# Substitutions in a nanobody against FliS

The target is the flagellar secretion chaperone FliS from Halanaerobiales.

Target sequence: MRKKGAYQQYKDVQIKTANQGKLLLMLYQGCIKFLGLAIKCINDKDFEGANNYLQRARKVINELMSSLNMQQGGEIAENLAMLYEYMNHQLIQANIHKDTEKIKFVKKLLLQLLEAWQEIINGSNTEENIDTNLSINI

Starting nanobody, numbered sequentially like the target: EVKLVESGGGLVQPGGSLRLSCAASGSTSRYLAMGWYRQTPGKQRDLVADIYTLNLKNYGDSVKGRFTISRDNTKNTVYLQMNSLKPEDTAVYYCYGAIRPEDEYWGQGTQVTVSS

Predicted structure:
Amino acid sequence: MRKKGAYQQYKDVQIKTANQGKLLLMLYQGCIKFLGLAIKCINDKDFEGANNYLQRARKVINELMSSLNMQQGGEIAENLAMLYEYMNHQLIQANIHKDTEKIKFVKKLLLQLLEAWQEIINGSNTEENIDTNLSINI
Amino acid sequence: EVKLVESGGGLVQPGGSLRLSCAASGSTSRYLAMGWYRQTPGKQRDLVADIYTLNLKNYGDSVKGRFTISRDNTKNTVYLQMNSLKPEDTAVYYCYGAIRPEDEYWGQGTQVTVSS
């Protein structure tokens, strides 16, 4: 199976330049950090702090969603948008109900996506690591 | 109308293998998530495994390394390969699908029994 085509498809979705790739990774890492802090705030019953960090996390998710190339990204862009919308919904519900399990699950999804993005971004340097967590046989 | 139909359950000896299938009536390519839960009498349903769009997979701690979830959108089917089965895997296994967070569908369940 030719993996380079799917690799380029992911790049076409959200990263066209090296600077965009670095920014994308930083956005993911920042969002994950805010979610961790929100969980800690809820556990400490600091609900104002939790609301603050969840709002910051959602702003990052909205930025990620707005930067999708829906014209050229095809099914991958649609699937990412679906995941980002799900994450946003879950964080709104988590804030209403102070539900740390929803936050942890969103954080887990973001970590999986981050790993896949790191492989895509680093793959231009390593060439043959073609078994990723993301599906490339759409 | 969405309908999920499980198959592949049955009786198997400890250490054996079984593959569950969940056929969806309609396109699976638009599901946010599909997966499997299991239930023993008197307990709530526990997540066994699920698969989100973009092939993001999650496994319950007790099945990691033994079970594998996969999805074939061309056949509108989700599979659960269960290896190294143990008596504590005995349960009714339910197929689960969500098109959106609050738009959930469940199958009727298939019995898996692991007994010597």

Every structure here, and every gain, loss or lack of change, was computed rather than measured.

## Trial 1: L54P

The nanobody substitution L54P was predicted to be severely damaging. L54, in CDR2, had rested against target N79, L80 and L83; with proline, no reliable binding arrangement emerged. Proline offers less nonpolar reach and restricts the backbone, and either could have mattered. The starting design was retained.

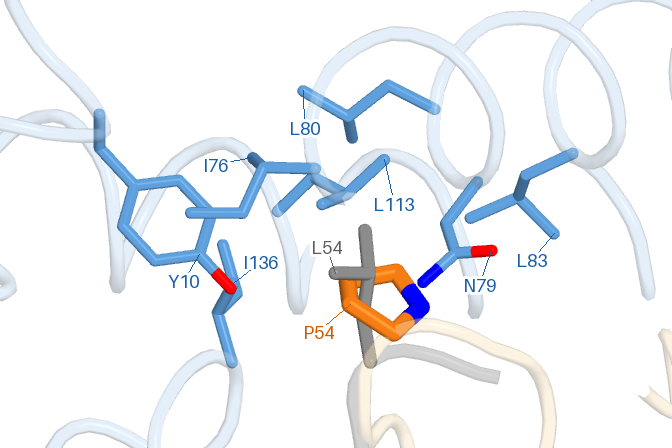
L54P near target N79, L80 and L83, with the old side chain gray, the new one orange and target residues blue. Here and below, any dashes link polar atoms that lie close in one sampled model; only those that persist from model to model count as bonds in the text.

## Trial 2: A98M/I99L

With A98M/I99L in CDR3, the modelled interface improved. Neither original residue had touched the target consistently, whereas M98 reached target Y86 and L99 grazed target M82. Nanobody R30 also gained a salt bridge to target E75 and a hydrogen bond to N79, while nanobody N58 lost its bond to target Q112. Methionine's length plausibly helped, though neither substitution was tested alone. This became the best design so far.

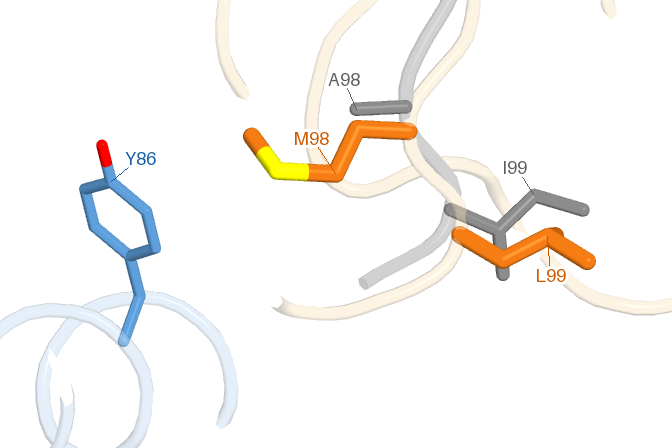
A98M/I99L beside target Y86.

## Trial 3: L54D/N58D

L54D/N58D made the modelled interface deteriorate sharply, leaving no trustworthy placement. In CDR2, L54 had occupied a largely nonpolar patch, while N58 had touched target F105 and hydrogen-bonded to K108. Aspartate could in principle pair with that lysine, but burying a charge among the target's leucines at position 54 was probably costly. The pair was dropped.

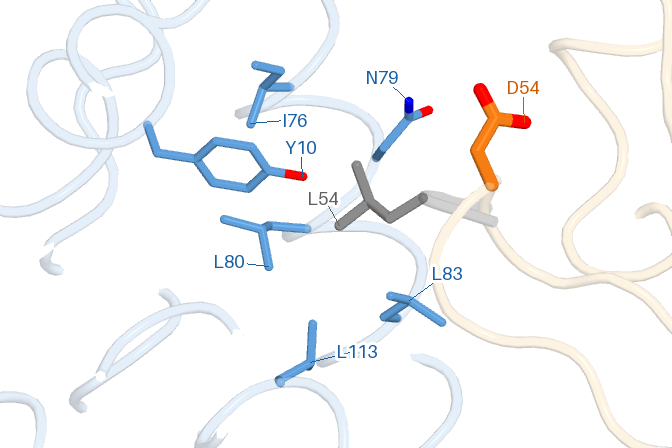
L54D near target N79, L80 and L83, with the variant overlaid on the earlier pose.

## Trial 4: L32P/Y52F

A heavy penalty was predicted for L32P/Y52F, and the pair was discarded. L32, in CDR1, had covered target M82, L83 and Y86, and Y52, in CDR2, had hydrogen-bonded to Y86. The variant could not be positioned with confidence. Proline may have distorted the loop, and phenylalanine lacks the bonding hydroxyl.

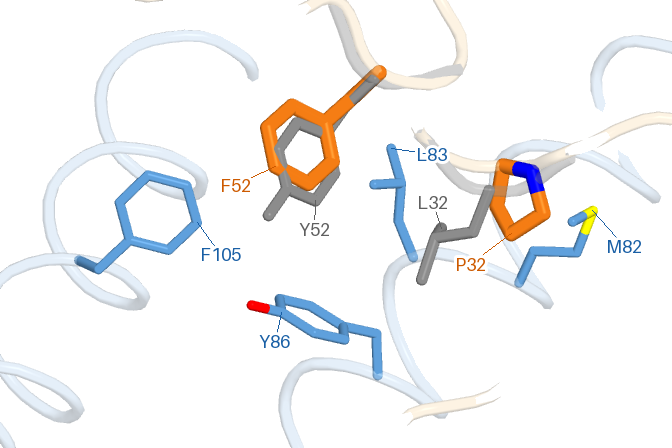
L32P/Y52F overlaid on the earlier pose, with target M82, L83, Y86 and F105.

## Trial 5: Y31N/P101L

Y31N/P101L was predicted to be tolerated, with essentially no change. Position 31 in CDR1 only brushed target M82 with either side chain. Leucine at 101 in CDR3 kept proline's contacts with target Y86 and H89 and added E85, while nanobody T53 lost touch with M82. Both substituted positions appeared to allow some variety, but the trial 2 design remained the best so far.

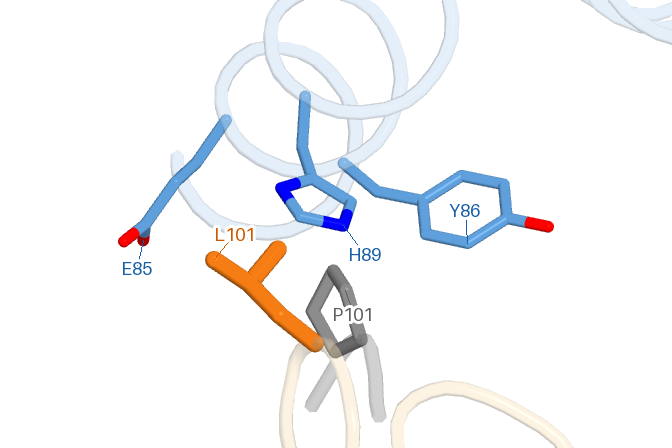
P101L beside target E85, Y86 and H89.

## Trial 6: M98F/L99Y

The modelled interface deteriorated with M98F/L99Y. F98 still met target Y86, and Y99 still only skimmed M82, so the rings found no new partners. Nanobody K57 gained a backbone hydrogen bond to target Q112, but nanobody T53 and E102 lost contact with M82 and H89, respectively. The bulk may have disturbed neighbouring residues, and neither substitution was kept.

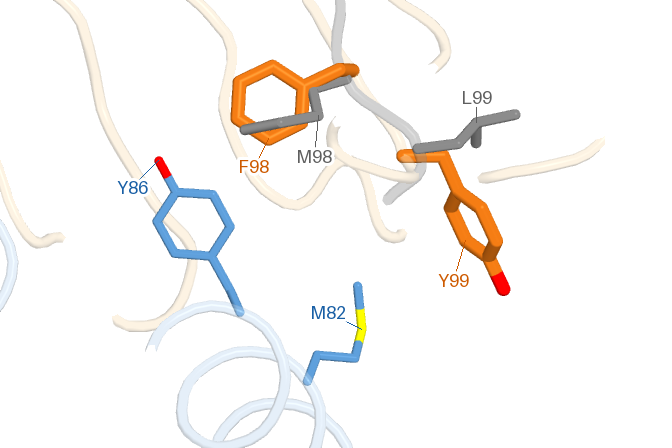
M98F/L99Y with target M82 and Y86.

## Trial 7: Y52W

On its own, Y52W was predicted to be damaging. Tryptophan preserved tyrosine's contacts with target L83, Y86 and F105 and reached L109, but gave up the hydrogen bond to Y86. Nanobody L56 meanwhile lost L109, suggesting that the larger ring merely displaced a neighbour. Tyrosine stayed.

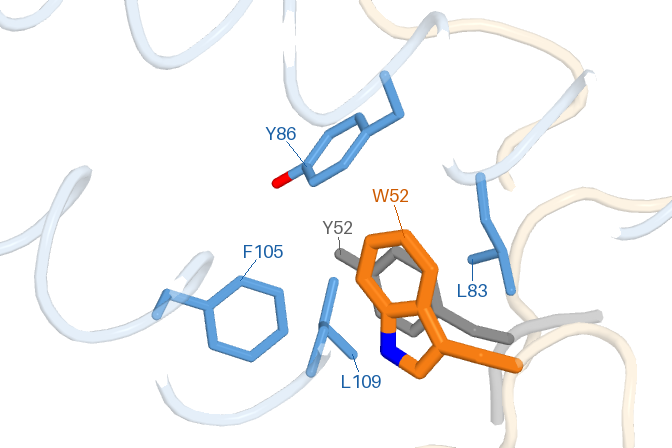
Y52W among target L83, Y86, F105 and L109.

## Trial 8: R30W/L56V

R30W/L56V was predicted to be highly damaging and yielded no dependable complex. R30, in CDR1, had formed salt bridges with target E75 and E78, which tryptophan cannot make. L56, in CDR2, had lain against target L83, L109, Q112 and L113, a surface that the shorter valine might struggle to cover. Either loss could have been responsible, and both substitutions were set aside.

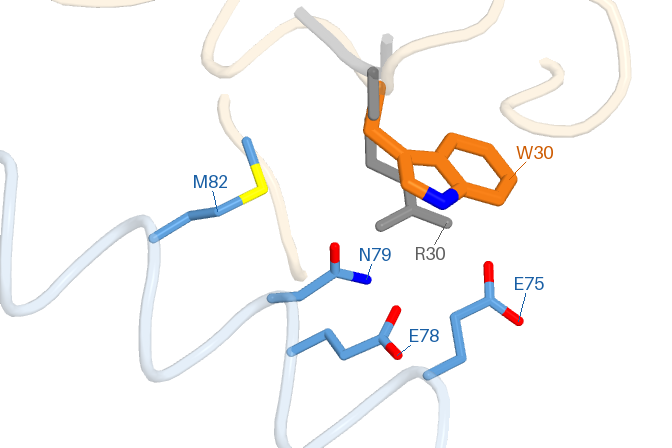
R30W near target E75, E78, N79 and M82.

## Trial 9: L54E/L56V

Under L54E/L56V the modelled interface deteriorated drastically, and the pair was rejected. Together these leucines had spanned the target's nonpolar stretch from L80 and L83 to L109 and L113. Charging one and shortening the other presumably undermined that packing, although the variant's placement was too uncertain to show how.

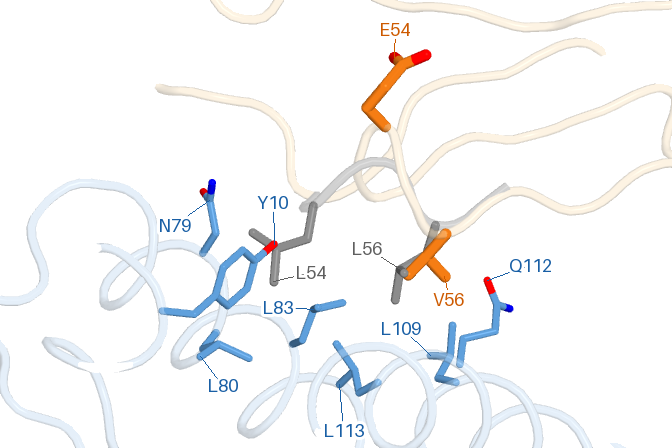
L54E/L56V overlaid on the earlier pose, near target L80, L83, L109 and L113.

## Trial 10: L32W/E102S

The prediction for L32W/E102S was also severely damaging, with no credible pose. Tryptophan may have been too large for leucine's place against target M82, L83 and Y86, while serine at 102 in CDR3 may have fallen short of target H89, which glutamate had touched. Neither was carried forward.

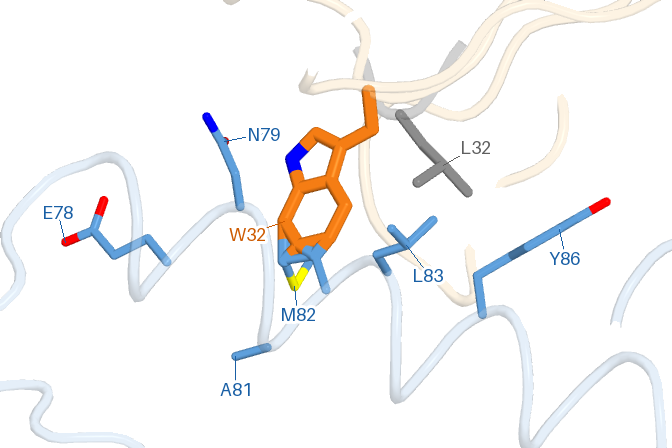
L32W near target N79, M82, L83 and Y86.

## Trial 11: R30V/M98I

R30V/M98I was predicted to be damaging. V30 made only a glancing contact with target M82, forfeiting arginine's salt bridges to E75 and E78 and its hydrogen bond to N79. I98 still reached target Y86, although nanobody E102 lost target H89. The missing positive charge offered the likeliest explanation, but was not isolated. The trial 2 design stood.

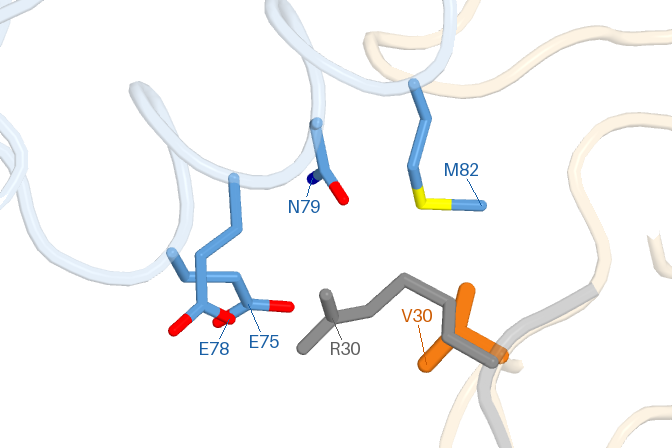
R30V with target E75, E78, N79 and M82.

## Trial 12: N58V

The single substitution N58V caused a large deterioration in the modelled interface. Asparagine had touched target F105 and hydrogen-bonded to K108; valine held no consistent contact. The nanobody shifted, its R30 losing bonds to target E78 and N79 and its T53 leaving M82. The polar amide, which was retained, seemed to help fix the whole orientation.

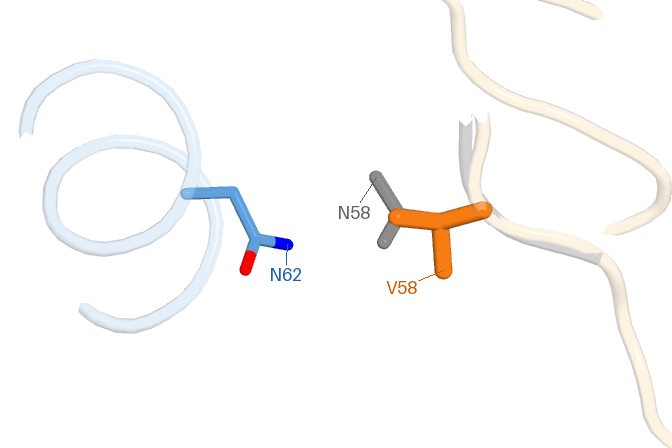
N58V with target N62, showing the previous nanobody overlaid on the new pose.

## Trial 13: T53V

T53V, in CDR2, was predicted to be advantageous. Threonine had touched target N79 and M82 and hydrogen-bonded to the N79 backbone. Valine, similar in shape but with a methyl replacing the hydroxyl, sat against N79 and L83. Nonpolar packing here apparently outweighed the lost bond. V53 joined M98 and L99 in the best design so far.

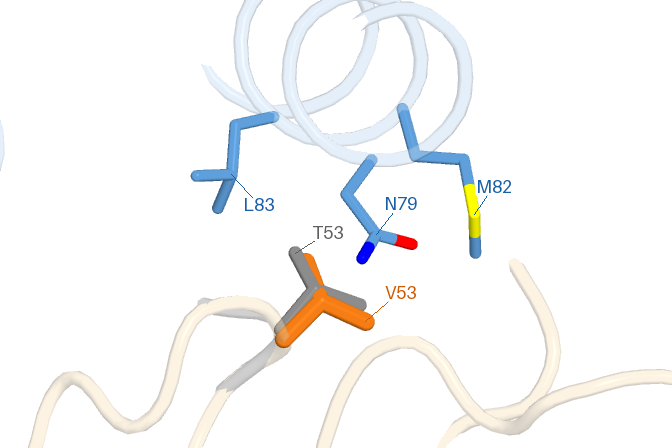
T53V beside target N79, M82 and L83.

## Trial 14: R30K/Y52F

With R30K/Y52F, the modelled interface deteriorated. Lysine kept the salt bridge to target E75 and the hydrogen bond to N79, but not the bridge to E78. F52 added contacts with target L83 and L109 yet could not hydrogen-bond to Y86. As with Y52W, broader packing may have failed to replace that bond, though lysine's share was unresolved. The pair was not adopted.

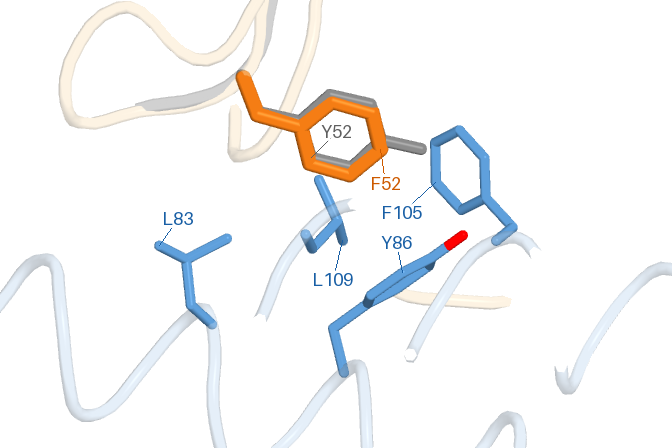
Y52F among target L83, Y86, F105 and L109.

## Trial 15: R30K/Y31W

R30K/Y31W was predicted to be advantageous and became the best design so far. K30 again bonded to target E75 and N79 and gave up E78, this time also leaning on M82. W31, like tyrosine before it, scarcely reached M82. These contacts did not clearly explain the gain or assign it to either substitution. Lysine's presence here did, however, point toward Y52F as the liability in trial 14.

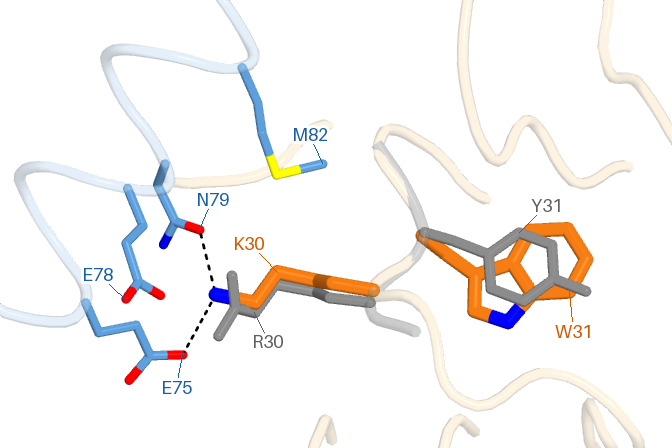
R30K/Y31W with target E75, E78, N79 and M82.

## Trial 16: Y52R/L56T

Y52R/L56T was predicted to be severely damaging, leaving the nanobody's position uncertain. Y52 had met target L83, Y86 and F105, and L56 had reached L83, L109, Q112 and L113. A charged arginine and a small polar threonine were probably poor matches for this mostly hydrophobic surface. Both were discarded.

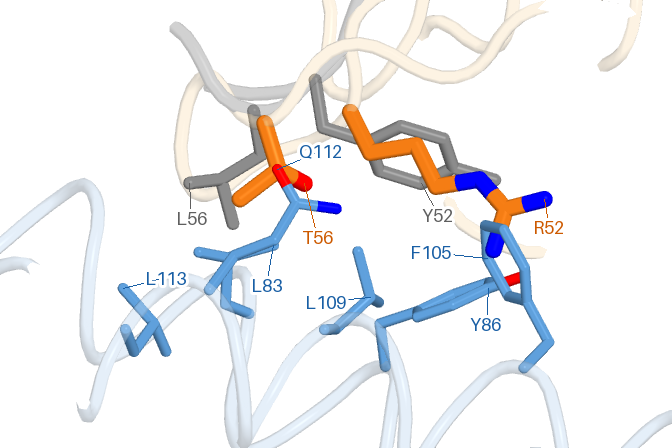
Y52R/L56T overlaid on the earlier pose, with target L83, Y86, F105, L109, Q112 and L113.

## The final design and what FliS wants

The best design overall came from trial 15 and carried R30K/Y31W/T53V/A98M/I99L. Its interface was modelled with confidence and was predicted to be far better than the starting one.

Final sequence: EVKLVESGGGLVQPGGSLRLSCAASGSTSKWLAMGWYRQTPGKQRDLVADIYVLNLKNYGDSVKGRFTISRDNTKNTVYLQMNSLKPEDTAVYYCYGMLRPEDEYWGQGTQVTVSS

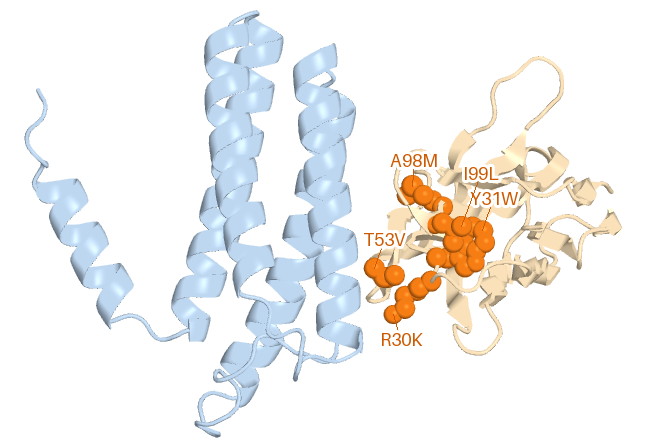
The final complex, with FliS pale blue, the nanobody pale orange and side chains that differ from the start as orange spheres.

The predictions favored nonpolar coverage of the target's helical surface at L80, M82, L83, L109 and L113, supplied by nanobody L32, V53, L54 and L56. They also favored polar anchors around it: tyrosine at 52 bonding to target Y86, asparagine at 58 bonding to K108 and Q112, and lysine or arginine at 30 facing E75 and N79. In CDR3, M98, P101 and E102 covered target Y86 and H89, while positions 31 and 101 appeared comparatively permissive.

The clearest things to avoid were proline at 54, tryptophan at 52 and valine at 58, each tested alone. Paired substitutions also argued, less directly, against acidic residues at 54, shorter side chains at 56, proline or tryptophan at 32, phenylalanine or arginine at 52, aromatic rings at 98 and 99 together, and removing the positive charge at 30.